Designing a minibinder for a YkgJ family protein

The target is a YkgJ family cysteine cluster protein from Methanogenium.

Target sequence: MEHEDFTCTMCGRCCFGMGKYVKAIGQMGAGQVAVKHEISGETCYATIPRKYRDDFDFAEARSVTEGWCPFLIEEDGEYPCIIFDTAPKFCRDFQCCRMRVFDADGTPVARVKGKGSVLTDDNVFSEWWKTTIATLPDDSWEEGASSLLKQKGYRAVWYE

Starting binder sequence: QRMYERFVDRSPEELIEILREIIREKKMFFPNEYDDDRYNELMQRVEDARDDPDMLEMIAMILYKQLMNR

None of these binders has been made or tested; all structures and binding effects are computed predictions.

Would R45M/K65Y make a stronger or a weaker binder than its parent, the best design so far? Far stronger, the prediction says. In the binder's third helix, M45 gives up arginine's salt bridge to target E38 but lies against Y21, E38 and I39. In the fourth helix, K65 had no steady partner, whereas Y65 rests on target K89, F90 and D93 and hydrogen-bonds to K89 and D93. A ring with a polar tip plausibly suits that mixed patch, though neither substitution is tried alone. Both carry forward.

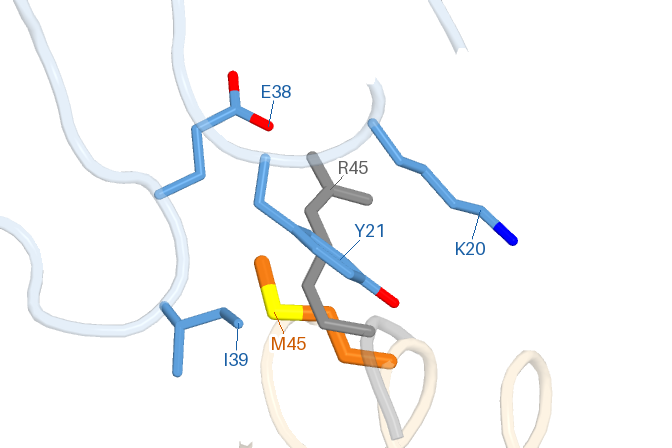
R45M beside target Y21, E38 and I39, with the old side chain gray, the new one orange and target residues blue. Throughout, dashed lines are the polar contacts of just the one model drawn; some don't hold up in repeat predictions, and the text doesn't count them.

Does V8R/R38K show enhanced affinity over the parent? No, predicted affinity is greatly diminished. In the parent, loop residue V8 touches target K113, and R38 in the third helix hydrogen-bonds to the backbone of target E38 and I39. The candidate has no reliable modelled placement. R8 might repel K113, or lysine might fail to reproduce arginine's bonds.

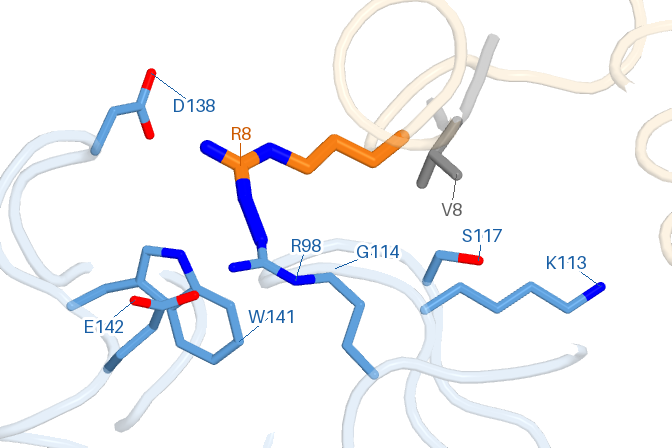
V8R near target K113, G114 and S117.

Does Q66F help or hurt? It hurts predicted binding. Q66, in the binder's fourth helix, hydrogen-bonds to the backbone of target S40. Phenylalanine still touches S40 and reaches F90, but cannot make that bond, and the extra contact apparently does not compensate.

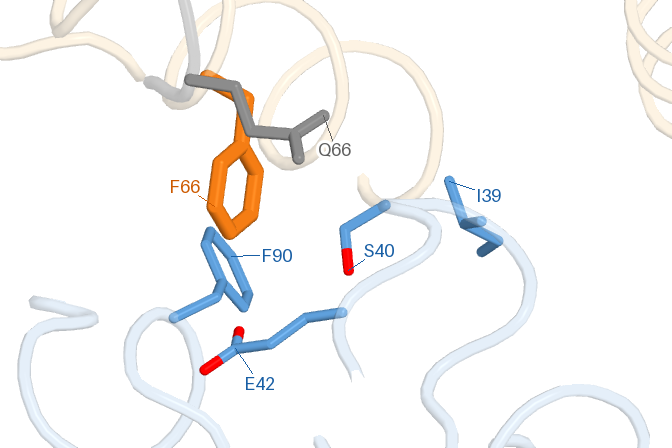
Q66F near target I39, S40 and F90.

Plainly put, does Q1Y/Y4E help or harm binding? It harms it, by prediction. At the binder's tip, the previously unengaged position 1 now meets target K89, F90, D93 and F94 and forms a backbone hydrogen bond with Q95. But Y4 in the first helix lay against target Q95, C97, R98 and K113, and glutamate holds none of them. Binder Y65 also loses its F90 contact and D93 bond, perhaps because the new tyrosine competes for that patch.

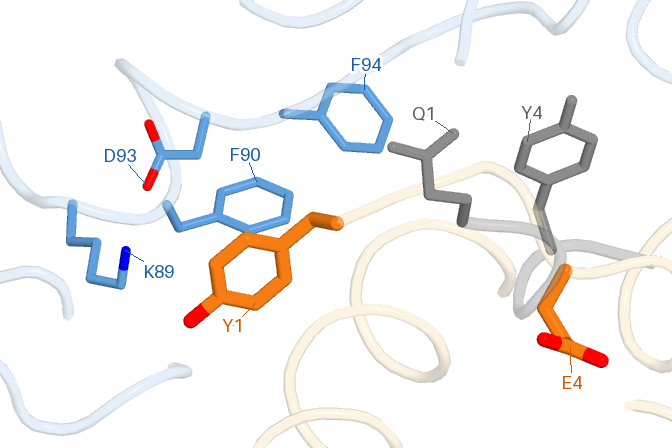
Q1Y/Y4E, with the old binder laid onto the new pose, near target K89, F90, D93 and F94.

Would M55A/Y65D be a stronger or a weaker candidate? Weaker, the model suggests. M55, in the binder's fourth helix, covers target G17, M18 and Y21, while alanine only grazes Y21. D65 keeps none of tyrosine's contacts and brings a negative charge toward target D93. Either loss could matter.

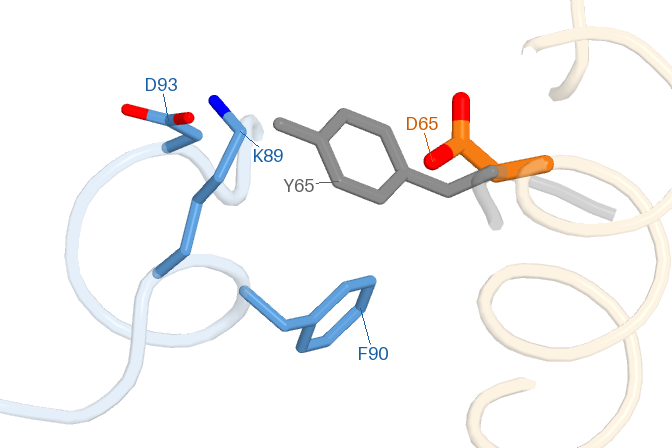
Y65D near target K89, F90 and D93.

Is affinity enhanced by M58E/Y65D? No, it is predicted to fall sharply, and no dependable pose emerges. Besides losing Y65, the candidate replaces the fourth helix's M58, which sits against target C14, F90 and F94. A carboxylate is probably costly to bury among such nonpolar side chains.

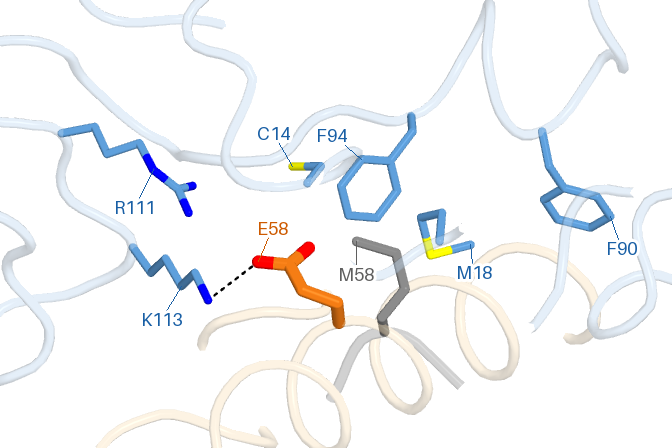
M58E near target C14, M18, F90 and F94.

Does V8M help or hurt? It helps, according to the prediction. The longer side chain in this binder loop keeps the contact with target K113 and extends to G114, although neighboring D9 loses touch with target G116. Added reach without added charge may explain the gain. This candidate becomes the parent.

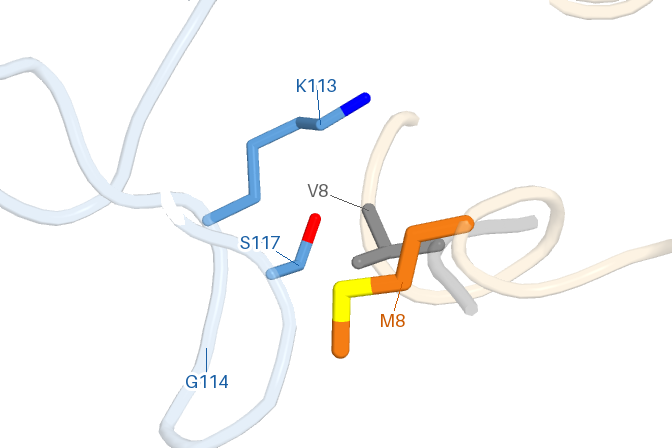
V8M near target K113, G114 and S117.

Is M45H/I62V helpful or harmful? Very harmful to predicted binding. H45 still touches target Y21 and I39 and now hydrogen-bonds to E38. V62, in the fourth helix, retains target I39, S40 and F90 and adds H37. These contacts do not explain the drop, though a rigid polar ring and a smaller side chain may fit less snugly around I39.

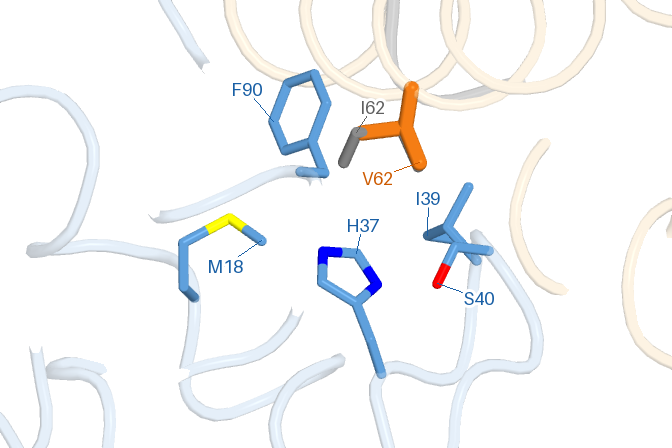
I62V near target H37, I39, S40 and F90.

Would Y4V/L63R bind more strongly or more weakly? Much more weakly, in the model. Valine loses Y4's contacts with target Q95 through R98 and K113, including a hydrogen bond to the R98 backbone. In the fourth helix, L63 leaned on target I39, which arginine hardly reaches. The binder shifts, and new salt bridges from its D48 to target K20 and its D54 to R111 and K113 seem a poor exchange.

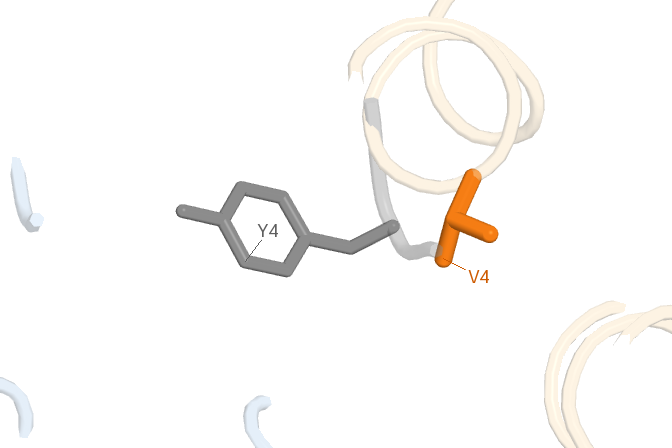
Y4V, with the old binder laid onto the new pose and no target residue close enough to draw.

Does R2G/R38E improve on the parent's affinity? No, computed affinity is far lower, with no trustworthy placement. Near the binder's tip, R2 hydrogen-bonded to the backbone of target Y159 and E160, and glycine has no side chain to do so. Glutamate at 38 cannot donate arginine's hydrogen bonds and may also repel the target's own E38.

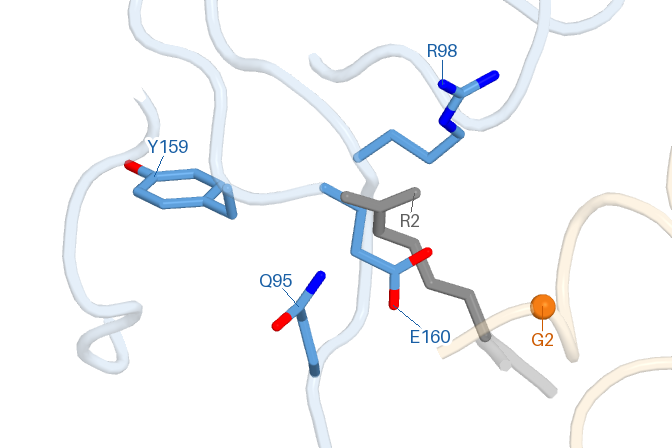
R2G near target Q95, R98, Y159 and E160.

Does M58I help or hurt? It hurts badly, the prediction says. Isoleucine keeps target C14 and F94 but loses F90, as does binder M61, and binder R2 and Y4 each lose some grip. Being nonpolar is apparently not enough here: the site seems to prefer methionine's long, flexible chain to a branched one.

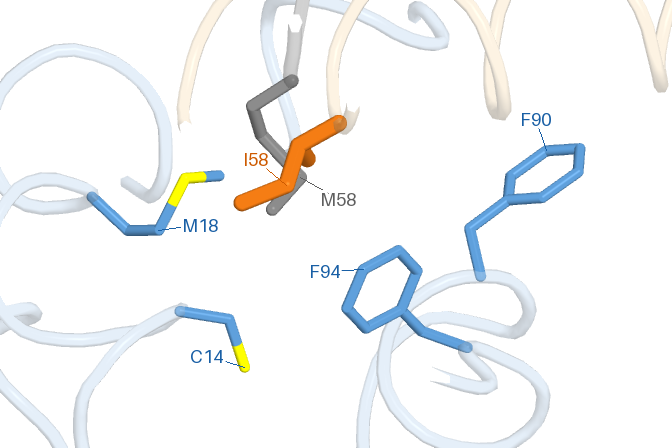
M58I near target C14, M18, F90 and F94.

Put simply, does I18L/Y65D help or harm? It does great harm to modelled binding. Position 18, in the binder's second helix, has no steady target contact with either side chain. D65 touches target F90 but loses K89 and D93, hydrogen bonds included. That is the likelier cause, although L18 could affect the binder's own fold.

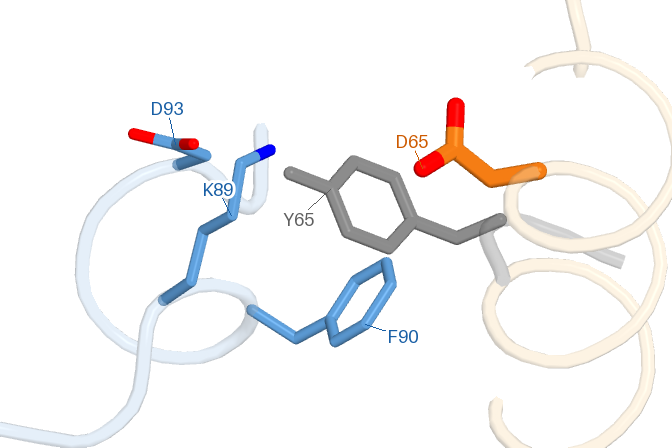
Y65D beside target K89, F90 and D93.

Would D48E/I59L be stronger or weaker? Weaker, as predicted. Either acid at 48, in the third helix, only brushes target K20, and either side chain at 59, in the fourth, rests on target I39. Binder M8 loses target G114 and binder Y65 loses its close fit with K89, but the substituted residues' own contacts offer no explanation.

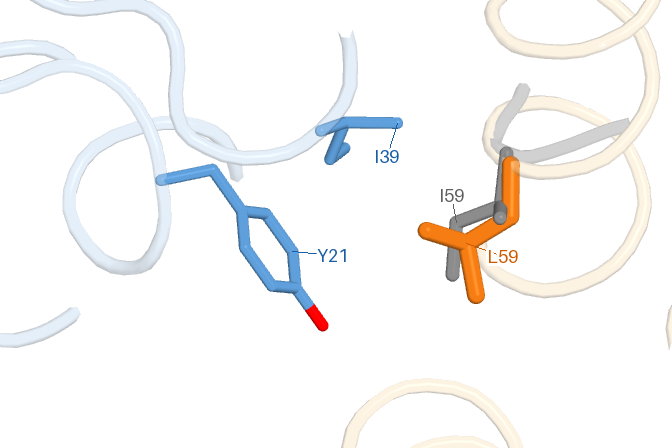
I59L near target Y21 and I39.

Does M61S enhance affinity? No, predicted affinity is diminished. M61, in the binder's fourth helix, spans target F90 and F94, while serine reaches only F90. Covering less of this aromatic surface may account for the decline.

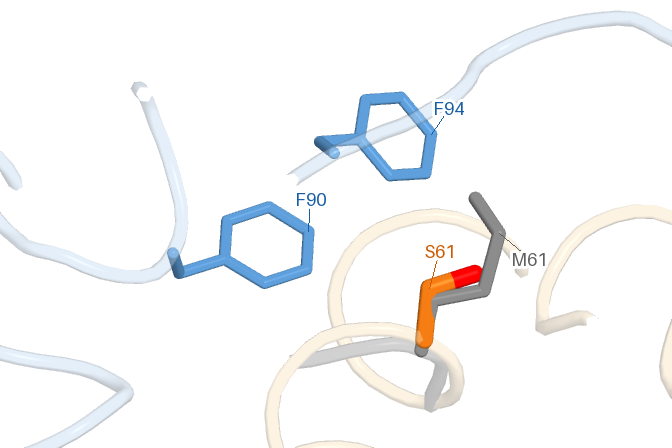
M61S near target F90 and F94.

Does R38K alone help or hurt? It hurts predicted binding severely. Lysine keeps the charge but loses the hydrogen bonds to the backbone of target E38 and I39. The binder shifts, bringing its M8 onto target Q95, C97 and R98. Arginine's broad guanidinium group seems to be what matters, which could also account for the earlier V8R/R38K result.

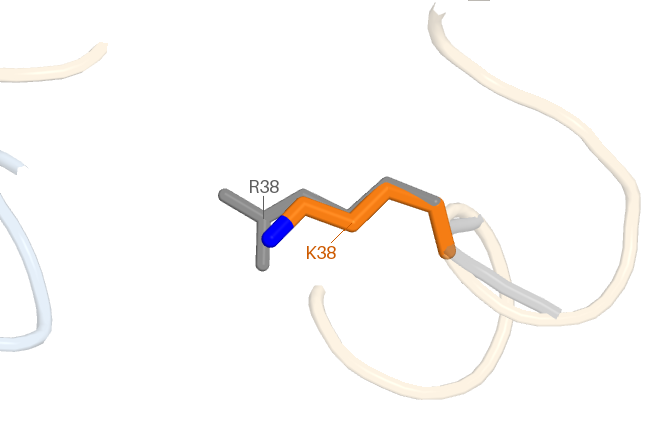
R38K, with the old binder laid onto the new pose and no target residue near enough to draw.

In plain terms, does K26L/M61S help or harm? It helps, by prediction. S61 again touches only target F90, and position 26, in the second helix, has no steady target contact before or after. Binder R2 gains target Q95 and moves away from the like-charged R98, while backbone bonds from R2 to Y159 and Y4 to R98 disappear. Since M61S alone did worse from the same parent, K26L appears to make the difference, perhaps through the binder's own structure; the contacts do not settle how. Both substitutions carry forward.

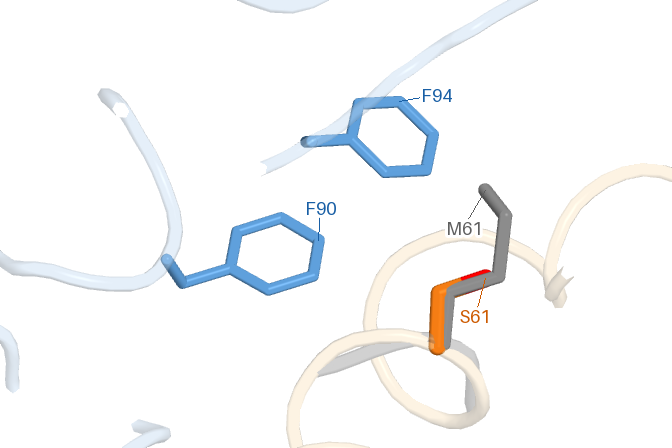
M61S beside target F90 and F94.

Would D9N be a stronger or a weaker candidate? Neither; its predicted binding is about equivalent. Both side chains in this binder loop merely skim target G116 and S117, so the charge probably matters little. The parent stays.

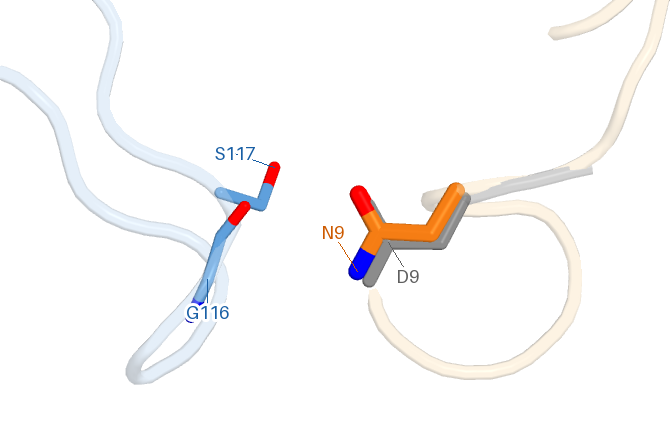
D9N near target G116 and S117.

Does M55G/I62V raise affinity over the parent? No, it lowers it in the model. Glycine gives up M55's hold on target G17, M18 and Y21 and may also loosen the helix. V62 keeps isoleucine's partners, target H37, I39, S40 and F90. The visible loss is at 55, but valine may contribute too.

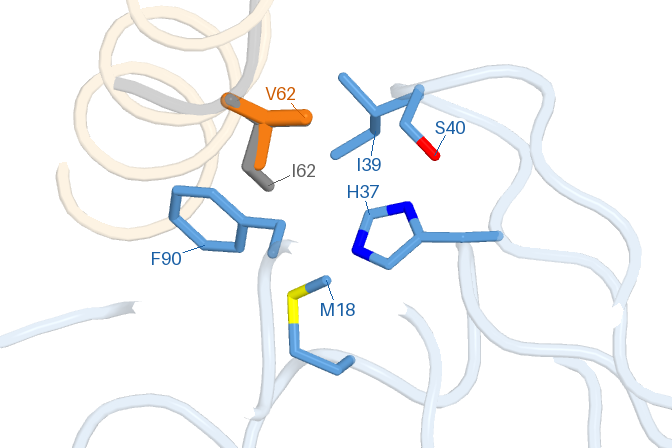
I62V beside target H37, I39, S40 and F90.

Does R2K/Y65H help or hurt? It hurts greatly, by prediction. K2 loses arginine's contact with target Q95 and its bond to the E160 backbone. H65 keeps target F90 but not K89 or D93, perhaps for lack of tyrosine's reach. The binder shifts, and its Y4 leaves target C96, C97 and R98 for D93 and F94.

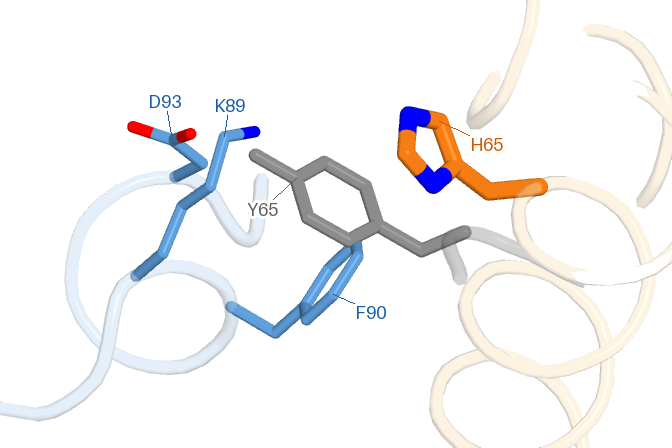
Y65H near target K89, F90 and D93.

The best design overall is V8M/K26L/R45M/M61S/K65Y, predicted to bind far better than the starting binder.

Final binder sequence: QRMYERFMDRSPEELIEILREIIRELKMFFPNEYDDDRYNELMQMVEDARDDPDMLEMIASILYYQLMNR

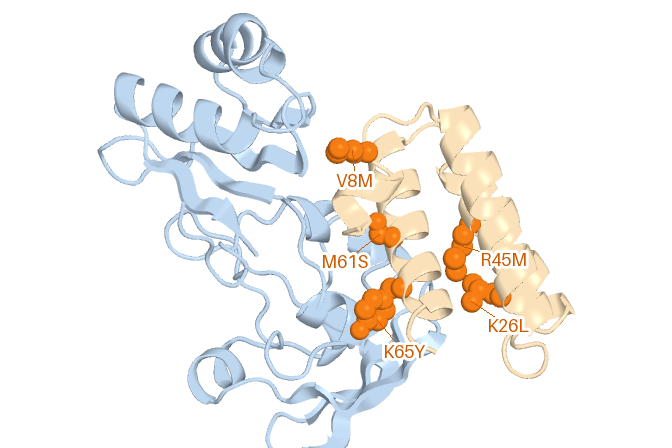
The whole final complex, with the target pale blue, the binder pale orange and the side chains that differ from the start as orange spheres.

What does this target want from a binder? The predictions favor a largely nonpolar fourth helix, with M55 over target G17, M18 and Y21, unbranched M58 against C14, F90 and F94, and I59, I62 and L63 around I39. Binder M45 adjoins that patch and Y4 covers target Q95 through R98, though both were only changed alongside other positions. At 8, methionine is favored over valine beside target K113, which also pairs with binder E57.

The favored polar contacts are specific: binder R38 to the backbone of target E38 and I39, Q66 beside S40, Y65 bonding to D93, and probably R2 to the E160 backbone. Binder L26 appears useful without touching the target, S61 is favored only in its company, and position 9 accepts aspartate or asparagine. The predictions argue against lysine at 38, isoleucine at 58 and phenylalanine at 66, and, from combined substitutions only, against shrinking Y4, M55, I62 or Y65 or placing acids at 4, 38, 58 or 65.